# Minibinder design against a Prolixibacteraceae YARHG domain-containing protein

Target, the YARHG domain-containing protein: MRKIILFICMALGLVHQGWGQNKSIDSLRIAFDQCYGLDVILTNGKKYFPDSTPVVGHPYWKSKETFLGSLTISGRTFMNQQLKYELNKQQFVLFYTNYNGQPCQIILNNTAIDSVRTGDCLFVPNKNPDIHQPFIQLISTGNLTCYIVWNKELNLNTMGATAGYEYTKDYSRYYLTYKGSDYRFKNKSSFLGVFNRKEKVSIRKYISSNGLKFKRMADNDLKKLIRFCEQTLI

Starting minibinder: SSAEERRLQQVAYDTLDAIAKIAHSQEALARGDRRRARRLAEEAMAHIRQGQRRTRGLKPPLSRLFRRALNMLERRARRQLRRI

In silico complex, binder last:
Amino acid sequence: MRKIILFICMALGLVHQGWGQNKSIDSLRIAFDQCYGLDVILTNGKKYFPDSTPVVGHPYWKSKETFLGSLTISGRTFMNQQLKYELNKQQFVLFYTNYNGQPCQIILNNTAIDSVRTGDCLFVPNKNPDIHQPFIQLISTGNLTCYIVWNKELNLNTMGATAGYEYTKDYSRYYLTYKGSDYRFKNKSSFLGVFNRKEKVSIRKYISSNGLKFKRMADNDLKKLIRFCEQTLI
Amino acid sequence: SSAEERRLQQVAYDTLDAIAKIAHSQEALARGDRRRARRLAEEAMAHIRQGQRRTRGLKPPLSRLFRRALNMLERRARRQLRRI
């Protein structure tokens, strides 16, 4: 990679100018990470091989196609990364082109991932020990925190014309964290059950006035609902 | 080769990490945080020594370039440690 020499020459030039260049030095280091950080971090990463067994469906969050996201791993952020989130195995797979121009598919180390962001979706490590999944989608954080736990299963289908393995649809579990406790909700009733009687009055009115439906609520509408609920907390 | 490119990337990281930590050590000392200044300068020395070892895996003229750079950084890191 011809750019490495350019980075080093620029860095040595900054050293020659003196110590007042700390911001420029830090910027060069970040830019070098964007170019080469993944090759270095993933030197011993496990190669990803999709299962060859004939199966119906796919194991991935939302789509079988890669999504574009920002990956923060080992304290370093890499933008514009091609990823898949494998829900049945609860792992992220990075699809990138190495310095030789060769496509690579690497299973990311779950304990090294600080976050994955794609569009308005933010995945972070799960801190609730009662939940088996290592990652959550964070909807809103504050005095009232809301998050989603995603899962897929691989089932053996013995019914129908051909027996075989089939991935489930994406399924999700929704949680609120309030006063140090986590509450699962599935619908309006279980959501409202987190709040006291006085709080419920305002929240129920907000849900009705905005036409919110818990079966098909967009993430942004849920975020707005959580922010409204936060305003009603005592 | 891919092995040589990987070695070059590693030595470049060693060099950049050393430069950054020397600069941050100087800043910490200027603020009066001598403990942090010493820690950062010692970490810079570790990066320099690792880079000096890895430079042996590079072919000329790259091996000469990085050897000269890392030797200069070693002198600066040692000077910084004496000031702390």

All structures and outcomes below are predictions from a structural model and have not been checked by experiment.

## E5->Y + A12->M

Both changes lie in the binder's first helix, where E5 rests against target Y99 and A12 fits against target I8 and F32. The mutant scores far below the starting design, which serves as the reference. It has no reliable pose, so its contacts cannot be read. Methionine may be too long for a space that alanine fills, but the tyrosine could also be responsible.

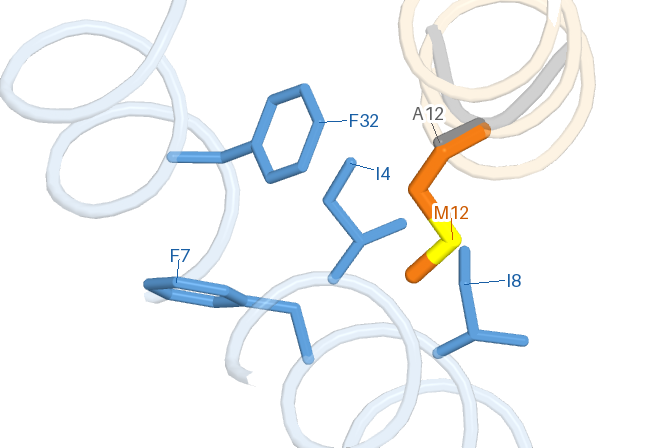
A12->M near target I4, F7, I8 and F32, laid onto the earlier pose, with the old side chain gray, the new one orange and target residues blue. Dashes in these pictures mark polar contacts in a single prediction; some don't hold up in repeat predictions, and the text doesn't count them.

## L8->H + L16->Q

These first-helix leucines cover hydrophobic target residues: binder L8 touches I4, and binder L16 touches I8 and F32. The pair scores far below the reference, and no dependable binding mode emerges. Both replacements are more polar, and burying polar groups without hydrogen-bond partners is probably costly here.

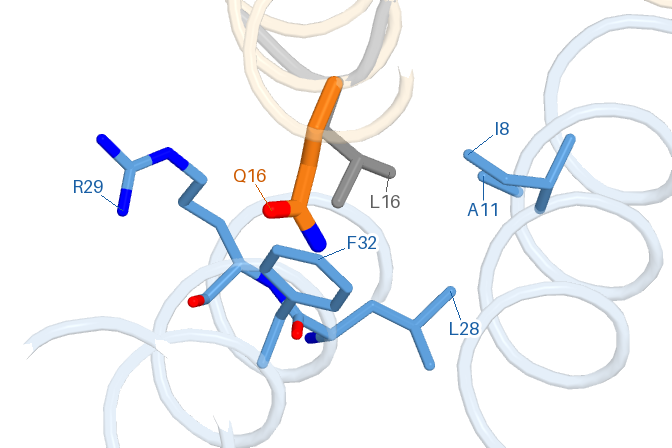
L16->Q laid onto the earlier pose, with target I8, A11, L28, R29 and F32.

## I19->F + A23->K

Further along the first helix, binder I19 sits among target A11, L12, V15 and I25, while the backbone of binder A23 hydrogen-bonds to target N22. This mutant also scores far below the reference, with its placement left uncertain. The phenyl ring may crowd the space around position 19, or lysine may bring an unwelcome charge to a largely nonpolar patch.

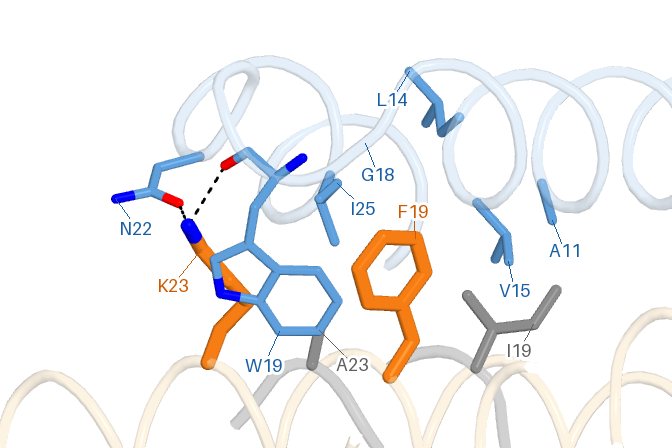
I19->F + A23->K with target A11, L14, V15, G18, W19, N22 and I25.

## Q9->I + A23->L

In the first helix, binder Q9 lies against target Y36 and hydrogen-bonds to target D39, and binder A23 has only its backbone bond to target N22. The mutant scores above the reference and replaces it, so both changes carry forward.

Binder I9 keeps the Y36 contact without the hydrogen bond, and binder L23 reaches target V15, G18, W19 and I25. Elsewhere, binder Y13 gains contacts with target R76 and F78, binder D14 forms a salt bridge with target R76, and binder R76 loses its bond to the target V15 backbone. Extra hydrophobic burial is a plausible explanation, though neither change is tested alone.

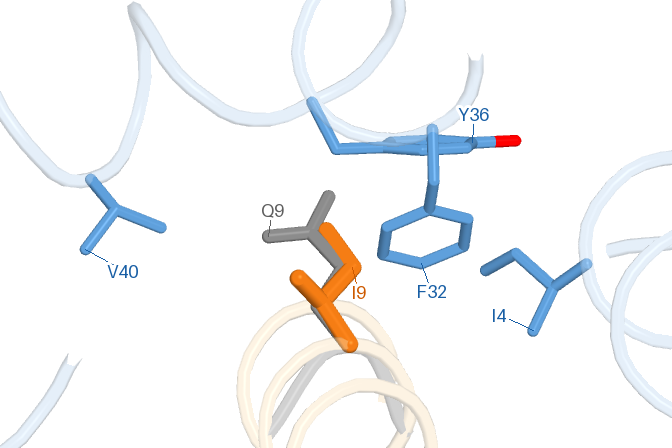
Q9->I with target I4, F32, Y36 and V40, the old binder laid onto the new pose.

## I9->L + I19->E

Binder I9 touches target Y36, and binder I19 occupies the patch formed by target A11, L12, V15 and I25. Changing both gives a mutant that scores far below the reference and cannot be placed with confidence. A carboxylate among nonpolar side chains is the likelier cause, since the swap to leucine is conservative. Together with the earlier phenylalanine, this suggests that position 19 is sensitive to both size and polarity.

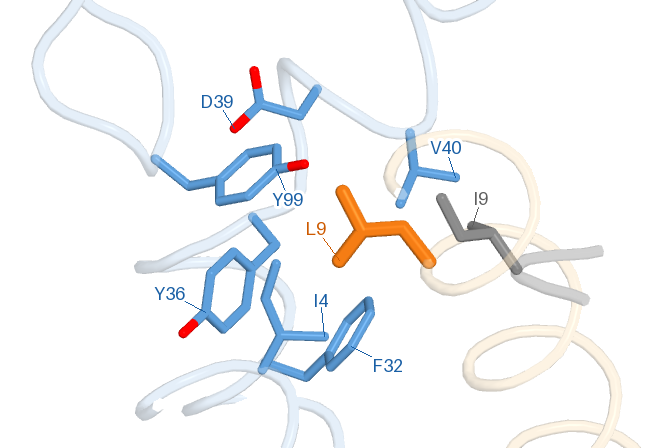
I9->L with target I4, F32, Y36, D39, V40 and Y99.

## R54->Q + R76->I

Binder R54, in the second helix, sits near the like charge of target R76. The binder's own R76, in the third helix, touches and hydrogen-bonds to target H16. The mutant scores about level with the reference, which stays.

Neither new side chain makes a lasting target contact. Binder R6 picks up target T43, while the binder's Y13 contact with target F78 and D14 salt bridge with target R76 disappear. Relieved repulsion may offset the lost contacts, or both arginines may simply matter little.

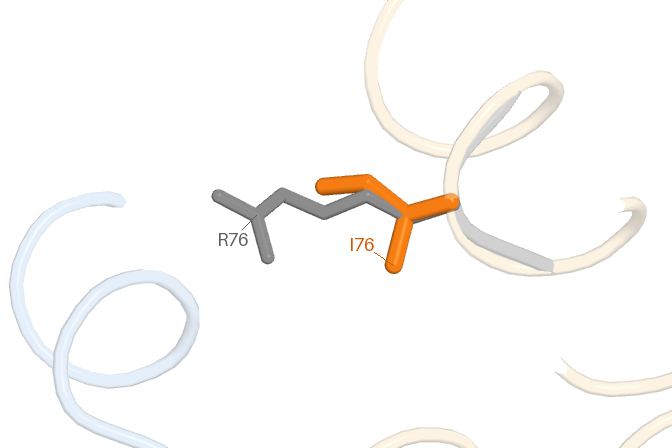
R76->I on the old binder laid onto the new pose, with no target residue close enough to draw.

## E27->Y + L62->V

Binder E27, in the first helix, touches target W19 and hydrogen-bonds to target N22. Binder L62, in the third, rests on target I5. The mutant scores about the same as the reference and is not carried forward.

Binder Y27 keeps W19 but gives up the hydrogen bond, and the shorter V62 only grazes target M1. Gains elsewhere, such as binder I9 against target F32, may balance these losses.

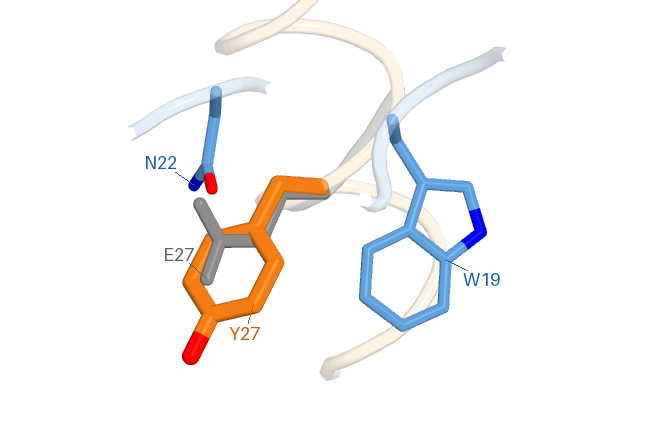
E27->Y with target W19 and N22, the old binder laid onto the new pose.

## L23->W + M72->W

Binder L23 contacts target V15, G18, W19 and I25, while M72 in the binder's third helix only brushes target L12, V15 and H16. With two tryptophans, the design scores below the reference.

Binder W23 keeps target W19 and I25 but trades V15 and G18 for G20 and N22, and binder W72 settles on target V15. Binder A20 loses target I25. The large rings may hold the helices slightly away from the surface that leucine fits.

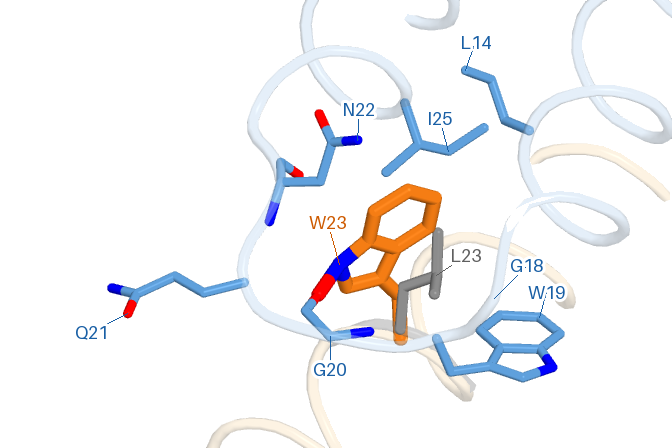
L23->W with target L14, G18, W19, G20, Q21, N22 and I25.

## L8->P + H47->D

Binder L8 lies against target M1 and I4, and H47 in the binder's second helix makes only glancing contact with target G75. This mutant scores above the reference and becomes the new one.

Binder D47 forms a salt bridge with target R76, whereas P8 hardly reaches target I4. Binder I9 gains target F32, and binder K21 bonds to the target T77 backbone. Binder Y13 gains target D39 but loses R76, F78 and its hydrogen bond to D33. The new charge pair is the most apparent benefit, although it is not isolated from the proline, which usually strains a helix and might reshape the start of this one.

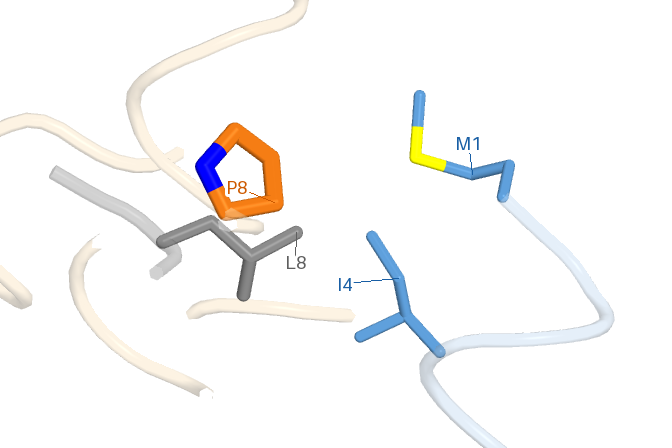
L8->P with target M1 and I4.

## Q26->I + R54->K

Binder Q26, in the first helix, leans on target W19, and binder R54 remains close to the positive charge of target R76. The result scores above the reference, and both changes are kept.

Binder I26 touches the same tryptophan, and a nonpolar side chain probably suits its ring better. Binder K54 still faces target R76, so that repulsion persists. Binder R6 gains a bond to the target Y36 backbone and binder P8 reaches target M1, while binder L23 loses target W19 and binder D14 nears the like charge of target D39. These mixed shifts leave the source of the gain unclear.

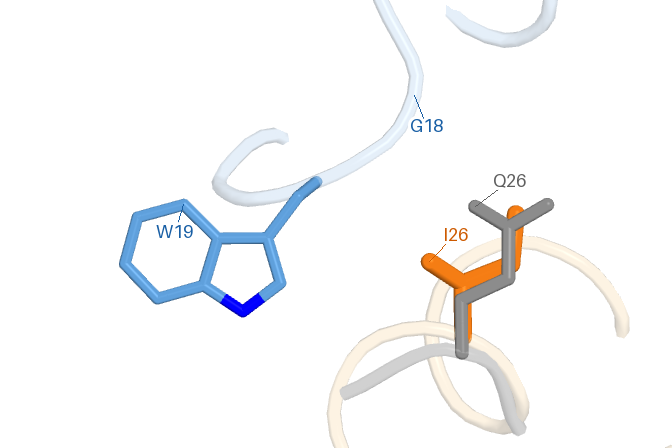
Q26->I with target G18 and W19.

## H24->Y + L73->V

In the first helix, binder H24 hydrogen-bonds to target N22 and D26 and touches N22 and M79. Binder L73, in the third helix, covers target L12 and V15. The mutant scores far below the reference.

Binder Y24 remains well engaged, bonding to target D26 and R29, but its hydrogen bonds to N22 are gone. Binder V73 loses target V15 and only skims L12. Weaker anchoring at N22, thinner hydrophobic cover, or both could account for the drop.

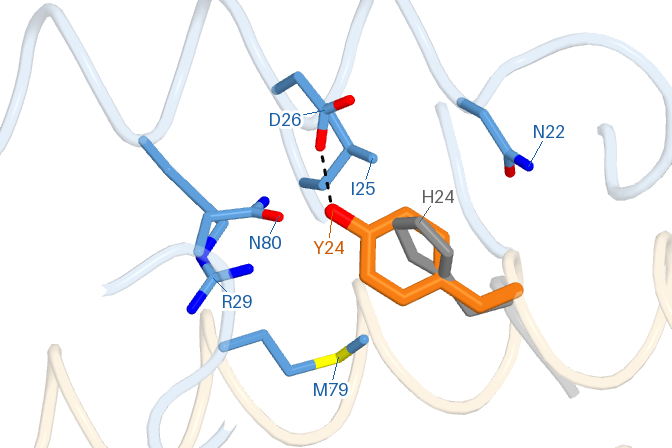
H24->Y with target N22, I25, D26, R29, M79 and N80.

## L23->S + R76->Y

In the current reference, binder L23 nestles among target L14, G18, Q21 and I25, and binder R76 just reaches target V15. The pair scores below the reference.

Binder S23 hydrogen-bonds to target N22 and touches W19, which binder Y76 and I22 also contact. The leucine's contacts are all lost, and a small polar side chain probably cannot replace that burial.

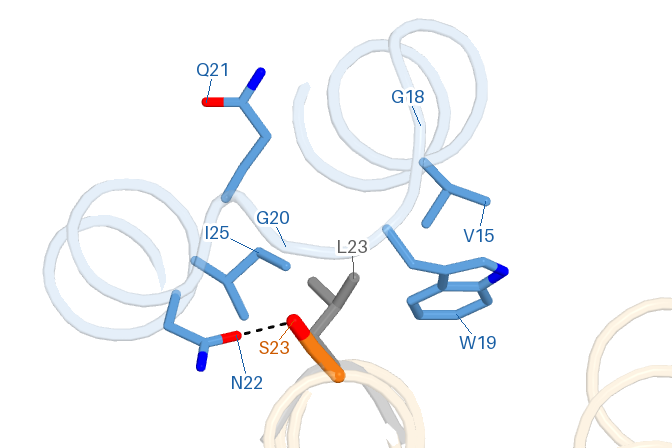
L23->S with target V15, G18, W19, G20, Q21, N22 and I25.

## R39->Q + L65->Q

Binder R39, in the second helix, lies against target R117 despite their shared charge. Binder L65, in the third, contacts target I5. With glutamine at both positions, the mutant scores far below the reference.

Binder Q39 has no persistent partner, and Q65 scarcely meets target I5. Binder R6 and Y13 both lose their bonds to the target Y36 backbone. Lost hydrophobic contact at I5 is one likely cost, and the arginine may contribute useful packing despite its charge.

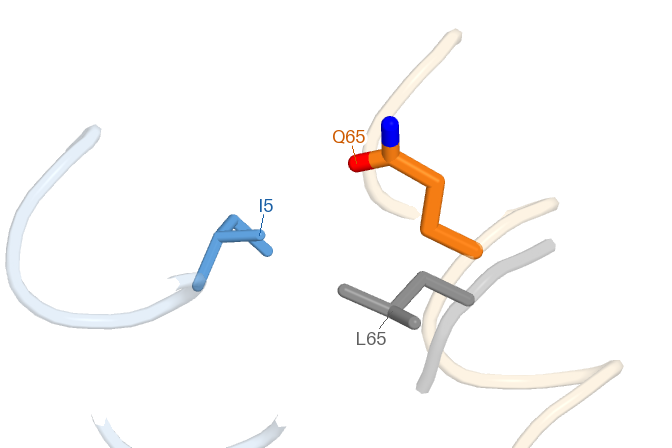
L65->Q with target I5.

## R39->Y + K54->L

Both second-helix residues sit near positive target side chains, binder R39 beside R117 and binder K54 beside R76. The mutant scores far below the reference.

Binder Y39 hydrogen-bonds to target T72 and T77, and L54 makes no stable contact. Binder K21 loses target M79, binder L23 loses target L14, and binder R36 now approaches target R117. The contacts do not explain so large a drop. Glutamine at position 54 was tolerated earlier, whereas both mutants lacking binder R39 fare badly, which tentatively points to that arginine.

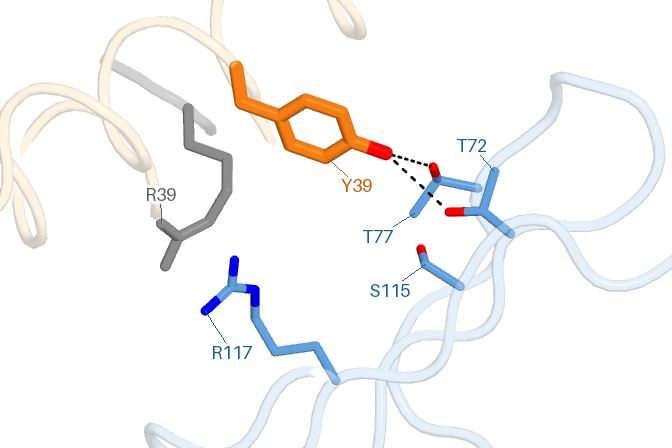
R39->Y with target T72, T77, S115 and R117.

## Y13->L + L23->Q

Binder Y13 rests on target F32, L38 and D39 and hydrogen-bonds to the backbones of target Y36 and G37. Binder L23 fills its site among target L14, G18, Q21 and I25. This mutant scores far below the reference.

The pose shifts, with binder L13 touching target V40 and R76 and binder Q23 bonding to the backbones of target G20 and N22. The salt bridge between binder D14 and target R76 is lost. Leucine lacks tyrosine's ring and hydroxyl, and glutamine is polar, so the first helix has probably lost anchors at both positions.

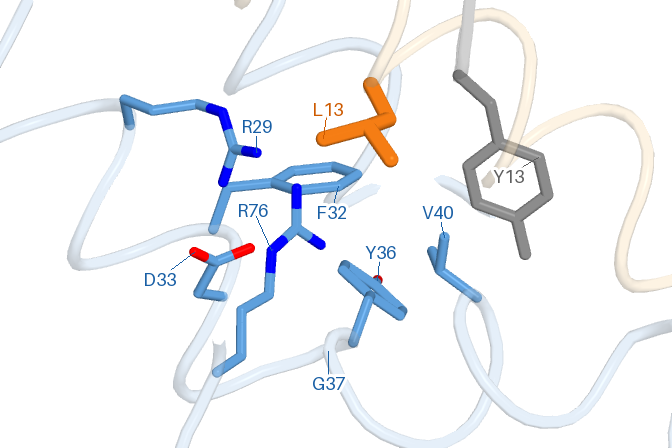
Y13->L with target R29, F32, D33, Y36, G37, V40 and R76.

## The best design

The best design carries L8->P + Q9->I + A23->L + Q26->I + H47->D + R54->K. It scores far above the starting design, and its interface is predicted with confidence.

Sequence: SSAEERRPIQVAYDTLDAIAKILHSIEALARGDRRRARRLAEEAMADIRQGQRKTRGLKPPLSRLFRRALNMLERRARRQLRRI

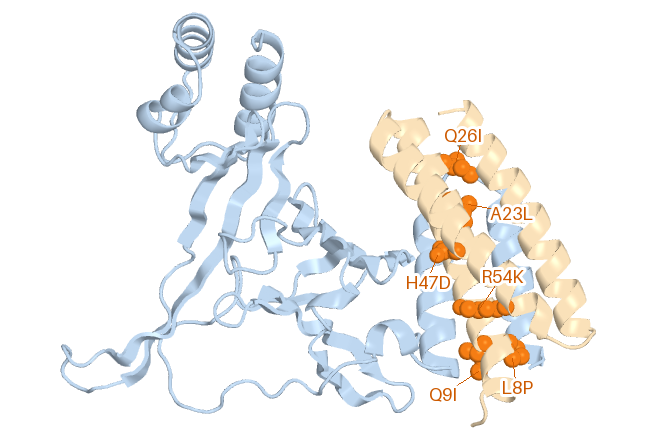
The whole final complex, with the target pale blue, the binder pale orange and the side chains that differ from the start as orange spheres.

## What this target wants from a binder

The predictions favor a first helix that lays closely fitting nonpolar side chains along the target's N-terminal helices. Binder I9, A12 and L16 gather around target F32, I19 covers target A11, L12, V15 and I25, and I26 meets target W19. At binder position 23, the mutant introducing leucine scores above its reference, while those with lysine, tryptophan, serine or glutamine score below theirs. In the binder's third helix, L65, F66 and L73 extend the hydrophobic cover over target I5, I8, L12 and V15.

Around this core, the models favor specific polar partners: binder Y13 bonding to the target backbone at Y36 and G37, binder H24 bonding to target N22 and D26, and binder D14, D17 and D47 pairing with target R76. Binder positions 27, 62 and 76 appear more tolerant.

The predictions argue against polar or charged residues at binder positions 16, 19, 23 and 65, extra bulk at 12, 19 and 23, and shortening L73. Removing a like charge, such as binder R39, is not enough to ensure a gain. Every mutant pairs two changes, so each single-position preference remains an inference.